# Nanobody recognition of an AIG2-like domain

The target is a gamma-glutamylcyclotransferase AIG2-like domain-containing protein, possibly a single domain of it.

Target sequence: MSKTIVAVYGTLLSGLHNHTLLEMHPDEVKFLGKGLADFYAIMYSAGGFPILSFVEPEYRPVVELYEVGEKTLKLLDQLEGYPGWYDRQERNFIGQTGEKIRAFIYFQNHAQDLDVVPLGDWRKYREGGNR

Starting nanobody, numbered sequentially along its chain: QVQLVESGGALVQPGGSLRLSCAASGFTTRHYVVRWYRQAPGKEREWVAGMFIAASIISYEDSVKGRFTISRDDARNTVYLQMNSLKPEDTAVYYCNVVDGRDYWGQGTQVTVSS

Here is the predicted structure of the unmutated complex.
Amino acid sequence: MSKTIVAVYGTLLSGLHNHTLLEMHPDEVKFLGKGLADFYAIMYSAGGFPILSFVEPEYRPVVELYEVGEKTLKLLDQLEGYPGWYDRQERNFIGQTGEKIRAFIYFQNHAQDLDVVPLGDWRKYREGGNR
Amino acid sequence: QVQLVESGGALVQPGGSLRLSCAASGFTTRHYVVRWYRQAPGKEREWVAGMFIAASIISYEDSVKGRFTISRDDARNTVYLQMNSLKPEDTAVYYCNVVDGRDYWGQGTQVTVSS
Repeated sequence: MSKTIVAVYGTLLSGLHNHTLLEMHPDEVKFLGKGLADFYAIMYSAGGFPILSFVEPEYRPVVELYEVGEKTLKLLDQLEGYPGWYDRQERNFIGQTGEKIRAFIYFQNHAQDLDVVPLGDWRKYREGGNR
Repeated sequence: QVQLVESGGALVQPGGSLRLSCAASGFTTRHYVVRWYRQAPGKEREWVAGMFIAASIISYEDSVKGRFTISRDDARNTVYLQMNSLKPEDTAVYYCNVVDGRDYWGQGTQVTVSS
């Protein structure tokens, strides 16, 4: 059984509108906890969703970490338009108990002229503004 | 108040076709997954197919892939399961399930493939 860890930071976060895609195959998905990127990136707001970019990095993205099976990874790739629209890279994250975790994260380096999401924290950005 | 109503179960001959419906009401958003499960007598309930409504992302259990097709009527908030090339082993009660943070289940609809 091939298992993959994915770090999500936007509309797939628990309680947000695309999260239920992770529930299509519930036997394939295990929530590993909140995490923090062990790298710098920048997060932009495109209104209803964030875009993560490695160009001009500024903050350590705040994420949720999920272990997912192959069927679920394919669904996530469909949602994100991988490989054509978004790309994904394996990067280091720090889990909630301080453990180092390698996980894939989706990103797109083409964003311009968008508002920056402070501290790389989409949930907090959404809670602080209903815009 | 969320309500799910399955319909379309019937007795059909092997090789036949049948379309099941799952009408969902009481949802205020499109941010949910519709799953079809089935349960044959004396067996555990098994996942058959699912659809993430907001982006129309679909997945099938391997044994039904190519024979079953899930689709949606946006105007009626109804998800369909088109079942083709039916086999006796497809005989089961079929359940519609919706997940939006909680699980909601319909009462089930009986499909019988008689050989």

The site spans target residues Gly15 to Pro26, partly loop and partly helix, together with helical Lys71, Leu75, Gln78 and Leu79. All structures and outcomes here are computed, and none is measured.

Each variant edits the baseline, the best nanobody so far, and its edits are discarded unless it takes that place.

## 1. p.Phe52Met + p.Gly101Pro

In the binder's CDR2, Phe52 rests against target Asn18, Thr20 and Leu21, while CDR3 Gly101 grazes Thr20 and Glu23. The pair is predicted to impair binding severely, and no reliable complex emerges. Losing the ring or stiffening the loop could each be responsible.

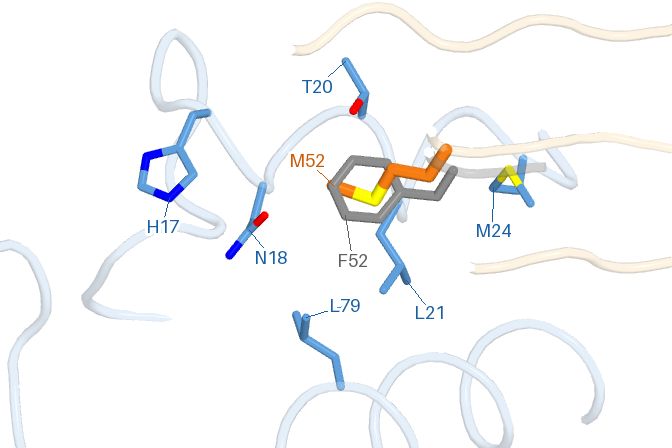
The p.Phe52Met edit near target Asn18, Thr20 and Leu21, with the old side chain gray, the new one orange and target residues blue. Here and below, any dashes link polar atoms that lie close in one sampled model; some don't hold up in repeat predictions, and the text doesn't count them.

## 2. p.Val99Tyr

CDR3 Val99 touches target Glu23. Tyrosine here is predicted to improve binding greatly and enters the baseline. It lies against both Thr20 and Glu23, and this broader coverage probably outweighs a lost hydrogen bond from binder His31 to the target's His17 backbone.

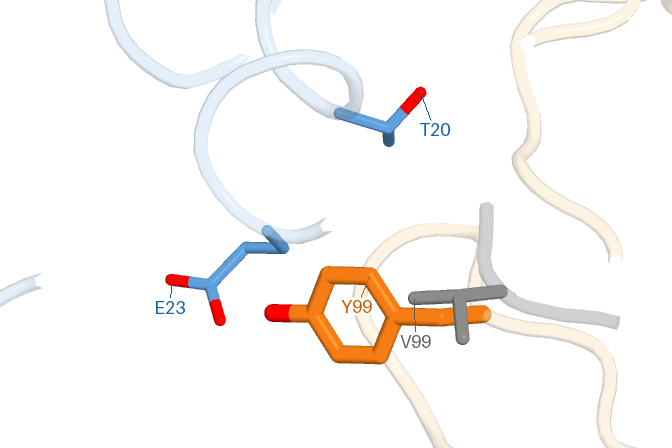
The p.Val99Tyr edit beside target Thr20 and Glu23.

## 3. p.Gly50Arg + p.Tyr99His

CDR2 Gly50 brushes target Met24, and binder Tyr99 covers Thr20 and Glu23. Together the edits are predicted to impair binding sharply, leaving the placement uncertain. Arginine may crowd the interface and histidine may cover less of it, but the variant cannot separate these effects.

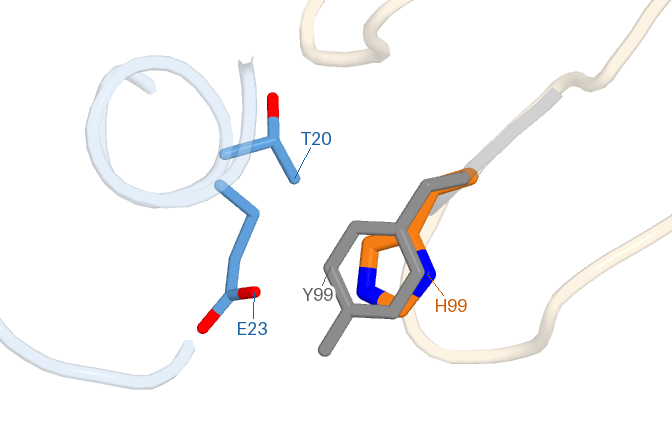
The p.Tyr99His edit near target Thr20 and Glu23, superimposed on the baseline's pose.

## 4. p.Asp100Lys

CDR3 Asp100 has only glancing contact with target Thr20. Reversing its charge is predicted to impair binding. Lysine finds no lasting partner. Binder Ser59 gains packing against target His25, but binder Arg35 loses Pro26 and binder Phe52 loses Thr20, which suggests an indirect shift in the fit.

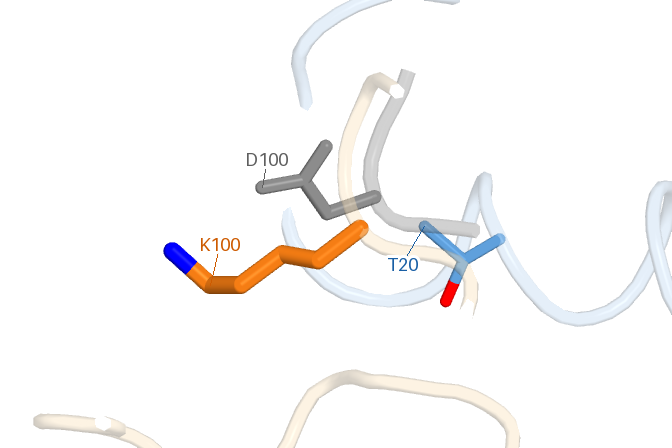
The p.Asp100Lys edit beside target Thr20.

## 5. p.Tyr99Asp

Binder Tyr99 spans target Thr20 and Glu23. With aspartate, the model predicts heavily impaired binding and finds no dependable arrangement. The likely cost is twofold: the ring's surface disappears, and a negative charge arrives near acidic Glu23.

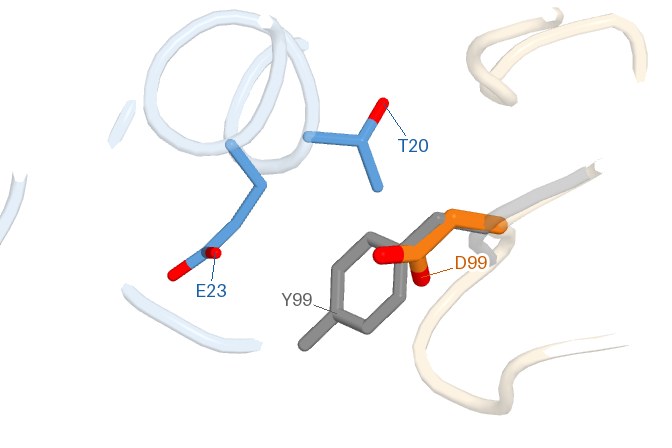
The p.Tyr99Asp edit near target Thr20 and Glu23, overlaid on the baseline's pose.

## 6. p.Phe52Ile

Binder Phe52 meets target Asn18, Thr20 and Leu21. Isoleucine is predicted to impair binding markedly, with no convincing docking. Hydrophobicity alone seems insufficient, perhaps because a shorter side chain branched near the backbone cannot reach the same surface.

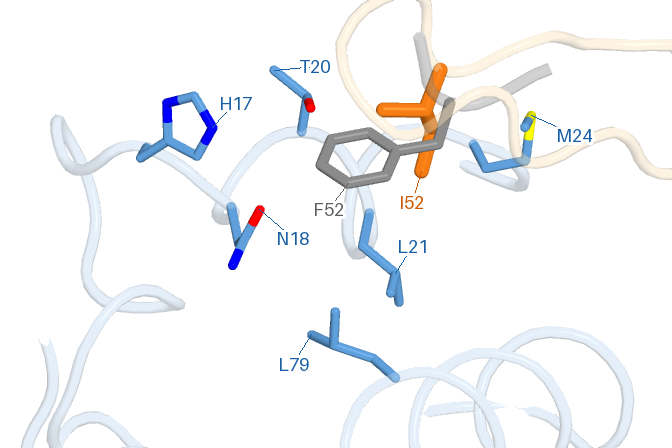
The p.Phe52Ile edit near target Asn18, Thr20 and Leu21.

## 7. p.Phe52Trp + p.Ile57Val

Beside the binder's Phe52 contact with Asn18, Thr20 and Leu21, CDR2 Ile57 nestles among target Leu21, Leu75, Gln78 and Leu79. This combination is predicted to impair binding greatly, and the complex is poorly defined. Tryptophan may be too bulky, valine too small, or both.

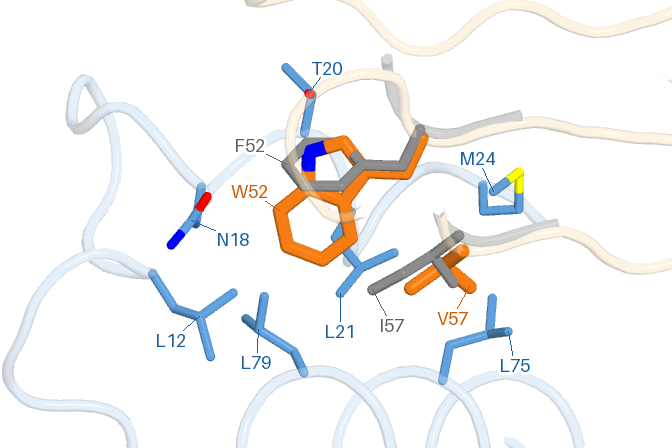
The p.Phe52Trp + p.Ile57Val edits near target Thr20, Leu21, Leu75 and Leu79, placed on the baseline's pose.

## 8. p.Ala55Leu

CDR2 Ala55 skims target Leu79. Enlarging it is predicted to impair binding. Leucine only grazes Asn18 and Leu79, while binder Phe52 loses its packing against Thr20. The added bulk apparently disturbs the loop without burying useful surface.

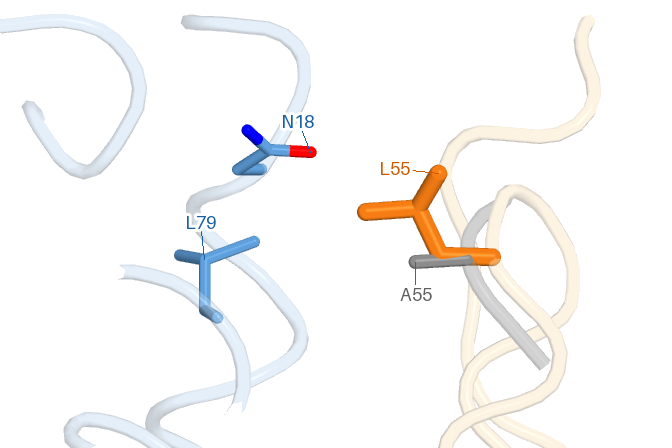
The p.Ala55Leu edit beside target Asn18 and Leu79.

## 9. p.Ile58Val + p.Ser59Asp

In CDR2, Ile58 lightly touches target Leu75, while Ser59 hydrogen-bonds to His25 and rests on Leu75. The pair is predicted to improve binding, and both edits carry forward.

Val58 remains peripheral, brushing Met24 and Leu75. Asp59 keeps serine's contacts and also packs against His25, and binder Arg35 gains a salt bridge to target Glu23. A carboxylate is a plausible partner for histidine, although neither edit can be credited alone.

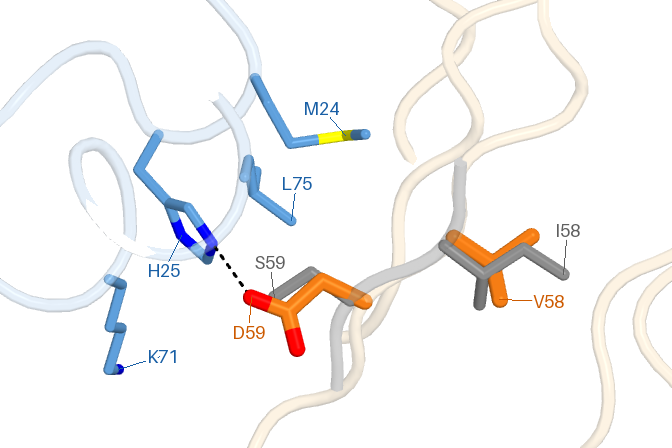
The p.Ile58Val + p.Ser59Asp edits near target Met24, His25, Lys71 and Leu75.

## 10. p.Val33Ile + p.Asp59Phe

CDR1 Val33 sits against target Thr20, and binder Asp59 hydrogen-bonds to His25 while touching Leu75. A large impairment of binding is predicted, with no trustworthy pose. Phenylalanine cannot supply that hydrogen bond, but crowding by isoleucine could also contribute.

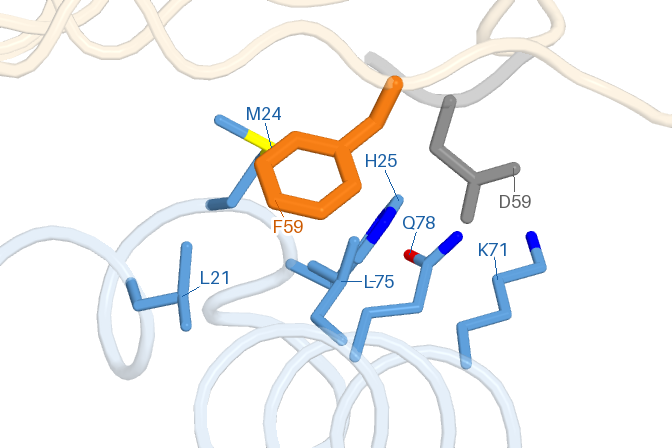
The p.Asp59Phe edit near target His25, Lys71 and Leu75.

## 11. p.Phe52Asn

Binder Phe52 still covers target Asn18, Thr20 and Leu21. Asparagine is predicted to impair binding severely, and no clear placement results. It is probably too short to replace the ring's packing or offer its amide to a useful partner.

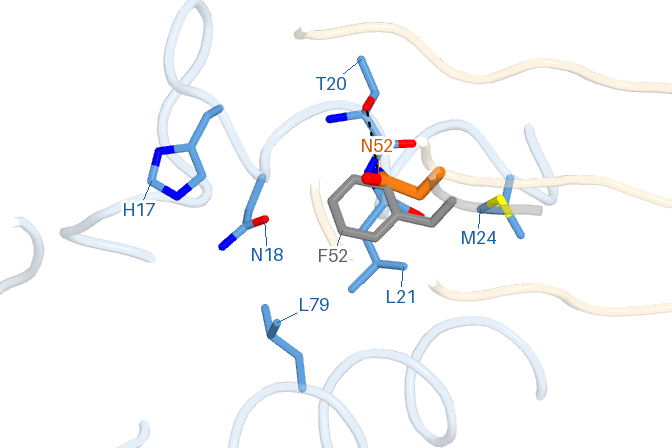
The p.Phe52Asn edit near target Asn18, Thr20 and Leu21.

## 12. p.Ala55Phe + p.Ile57Leu

Binder Ala55 grazes target Leu79, and binder Ile57 contacts Leu21, Gln78 and Leu79. These edits are predicted to impair binding substantially.

Phe55 packs against Leu79, but Leu57 lets go of Gln78. The binder also loses Arg35's salt bridge, framework Trp47's packing on Met24 and Asp59's on Leu75. Either edit may shift the nanobody, trading a local gain for wider losses.

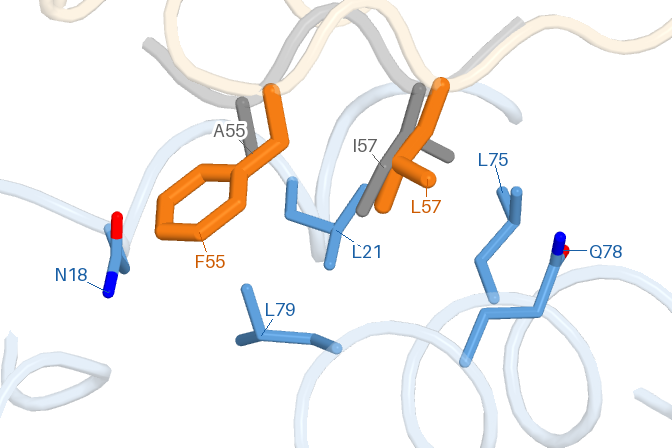
The p.Ala55Phe + p.Ile57Leu edits near target Leu21, Gln78 and Leu79.

## 13. p.Arg35Leu

CDR1 Arg35 forms a salt bridge with target Glu23, hydrogen-bonds to its backbone and leans on Pro26. Leucine is predicted to impair binding greatly.

It touches Met24 and Pro26, and binder Phe52 gains Met24, but binder Trp47 and Asp59 lose packing on Met24 and Leu75, respectively. Nonpolar contact apparently cannot replace arginine's polar hold on Glu23.

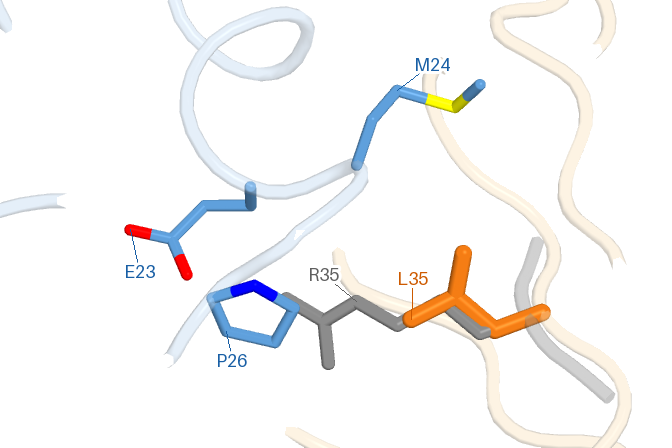
The p.Arg35Leu edit beside target Glu23, Met24 and Pro26.

## 14. p.Phe52Gln

Binder Phe52 lies across target Asn18, Thr20 and Leu21 without hydrogen bonding. Glutamine is predicted to improve binding and joins the baseline.

Gln52 hydrogen-bonds to Thr20 and the His17 backbone while still touching Leu21. Binder Val33 gains a backbone hydrogen bond to Thr20 and binder Ala54 settles against His17, though Asp59 loses its packing on His25. One methylene longer than asparagine, glutamine seems to have the reach to satisfy these polar groups.

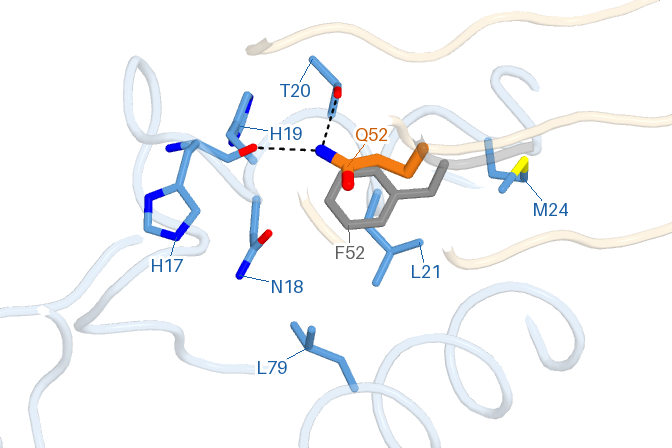
The p.Phe52Gln edit near target His17, Thr20 and Leu21.

## 15. p.Ala54Val

CDR2 Ala54 rests on target His17. Valine is predicted to leave binding essentially unchanged, so alanine stays. Val54 makes the same contact, suggesting room for extra methyl groups but little to gain from them.

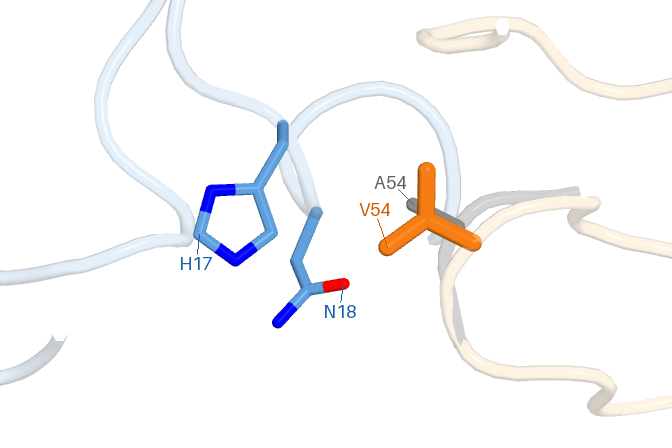
The p.Ala54Val edit beside target His17 and Asn18.

## 16. p.Gly50Arg

Binder Gly50 just reaches target Met24. On its own, arginine is predicted to impair binding drastically, and the nanobody has no assured position. There is probably no room for a long, charged side chain here. This edit could also account for variant 3, so the effect of histidine at binder position 99 remains unknown.

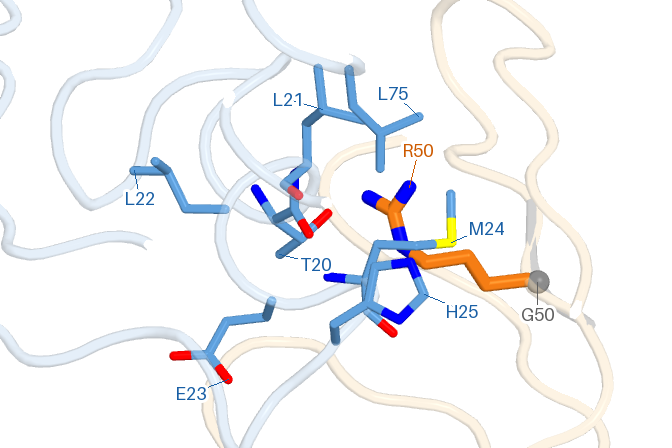
The p.Gly50Arg edit near target Leu21, Met24 and His25, superimposed on the baseline's pose.

## 17. p.Gln52Leu + p.Ala54Thr

Binder Gln52 hydrogen-bonds to target Thr20 and the His17 backbone and touches Leu21, while binder Ala54 lies against His17. The model predicts that this pair strongly impairs binding.

Leu52 only packs against Thr20 and Leu21, and binder Ile57 loses Leu21. Thr54 keeps its His17 contact and adds hydrogen bonds to Asn18 and the His17 backbone. These may fail to replace glutamine's bonds, though neither edit is isolated.

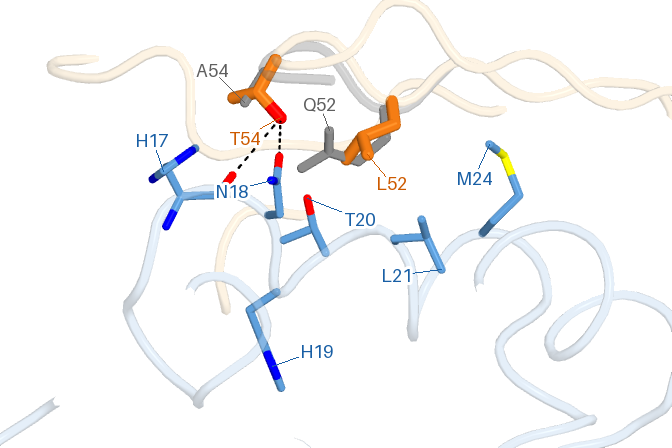
The p.Gln52Leu + p.Ala54Thr edits near target His17, Asn18, Thr20 and Leu21.

## 18. p.His31Ile + p.Arg35Ser

CDR1 His31 contacts target Leu16 and His17, while binder Arg35 holds Glu23 and touches Pro26. Binding is predicted to be severely impaired, with no credible complex. Serine lacks arginine's reach and charge, a likely cost given variant 13, but isoleucine may share the blame.

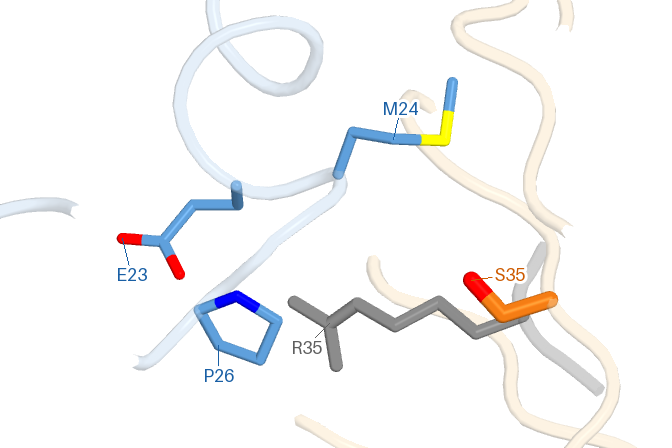
The p.Arg35Ser edit near target Glu23, Met24 and Pro26, overlaid on the baseline's pose.

## What the target wants from a binder

The best design is variant 14, carrying p.Phe52Gln + p.Ile58Val + p.Ser59Asp + p.Val99Tyr. It is predicted to bind far better than the starting nanobody, with a confidently modelled interface.

Final sequence: QVQLVESGGALVQPGGSLRLSCAASGFTTRHYVVRWYRQAPGKEREWVAGMQIAASIVDYEDSVKGRFTISRDDARNTVYLQMNSLKPEDTAVYYCNVYDGRDYWGQGTQVTVSS

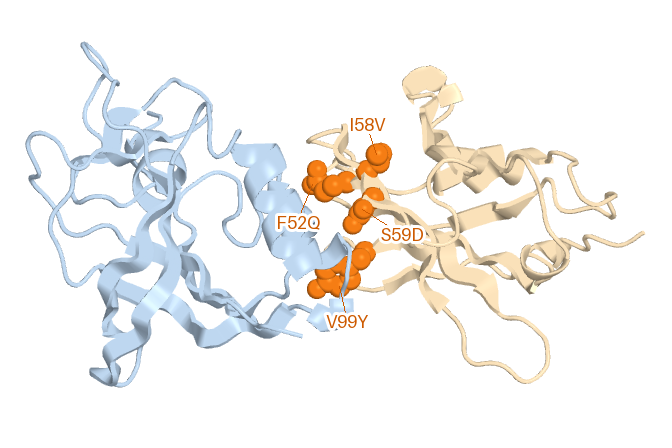
The whole final complex, with the target pale blue, the binder pale orange and side chains that differ from the start as orange spheres.

The predictions favor well-placed polar groups supported by close packing. On the binder, that means glutamine at 52 for target His17 and Thr20, arginine at 35 for Glu23, and tyrosine at 99 across Thr20 and Glu23. Aspartate at 59, favored together with valine at 58, provides a hydrogen bond to His25.

Around these, the modelled interface retains binder His31 against Leu16 and His17, Val33 against Thr20, Glu23 and Met24, Trp47 against Met24 and His25, and Ile57 against Leu21, Gln78 and Leu79. None is edited alone, so their individual requirements are less certain. Binder position 54 accepts alanine or valine.

The predictions argue against large side chains at binder positions 50 and 55, isoleucine or asparagine at 52, aspartate at 99, lysine at 100, and giving up the arginine at 35.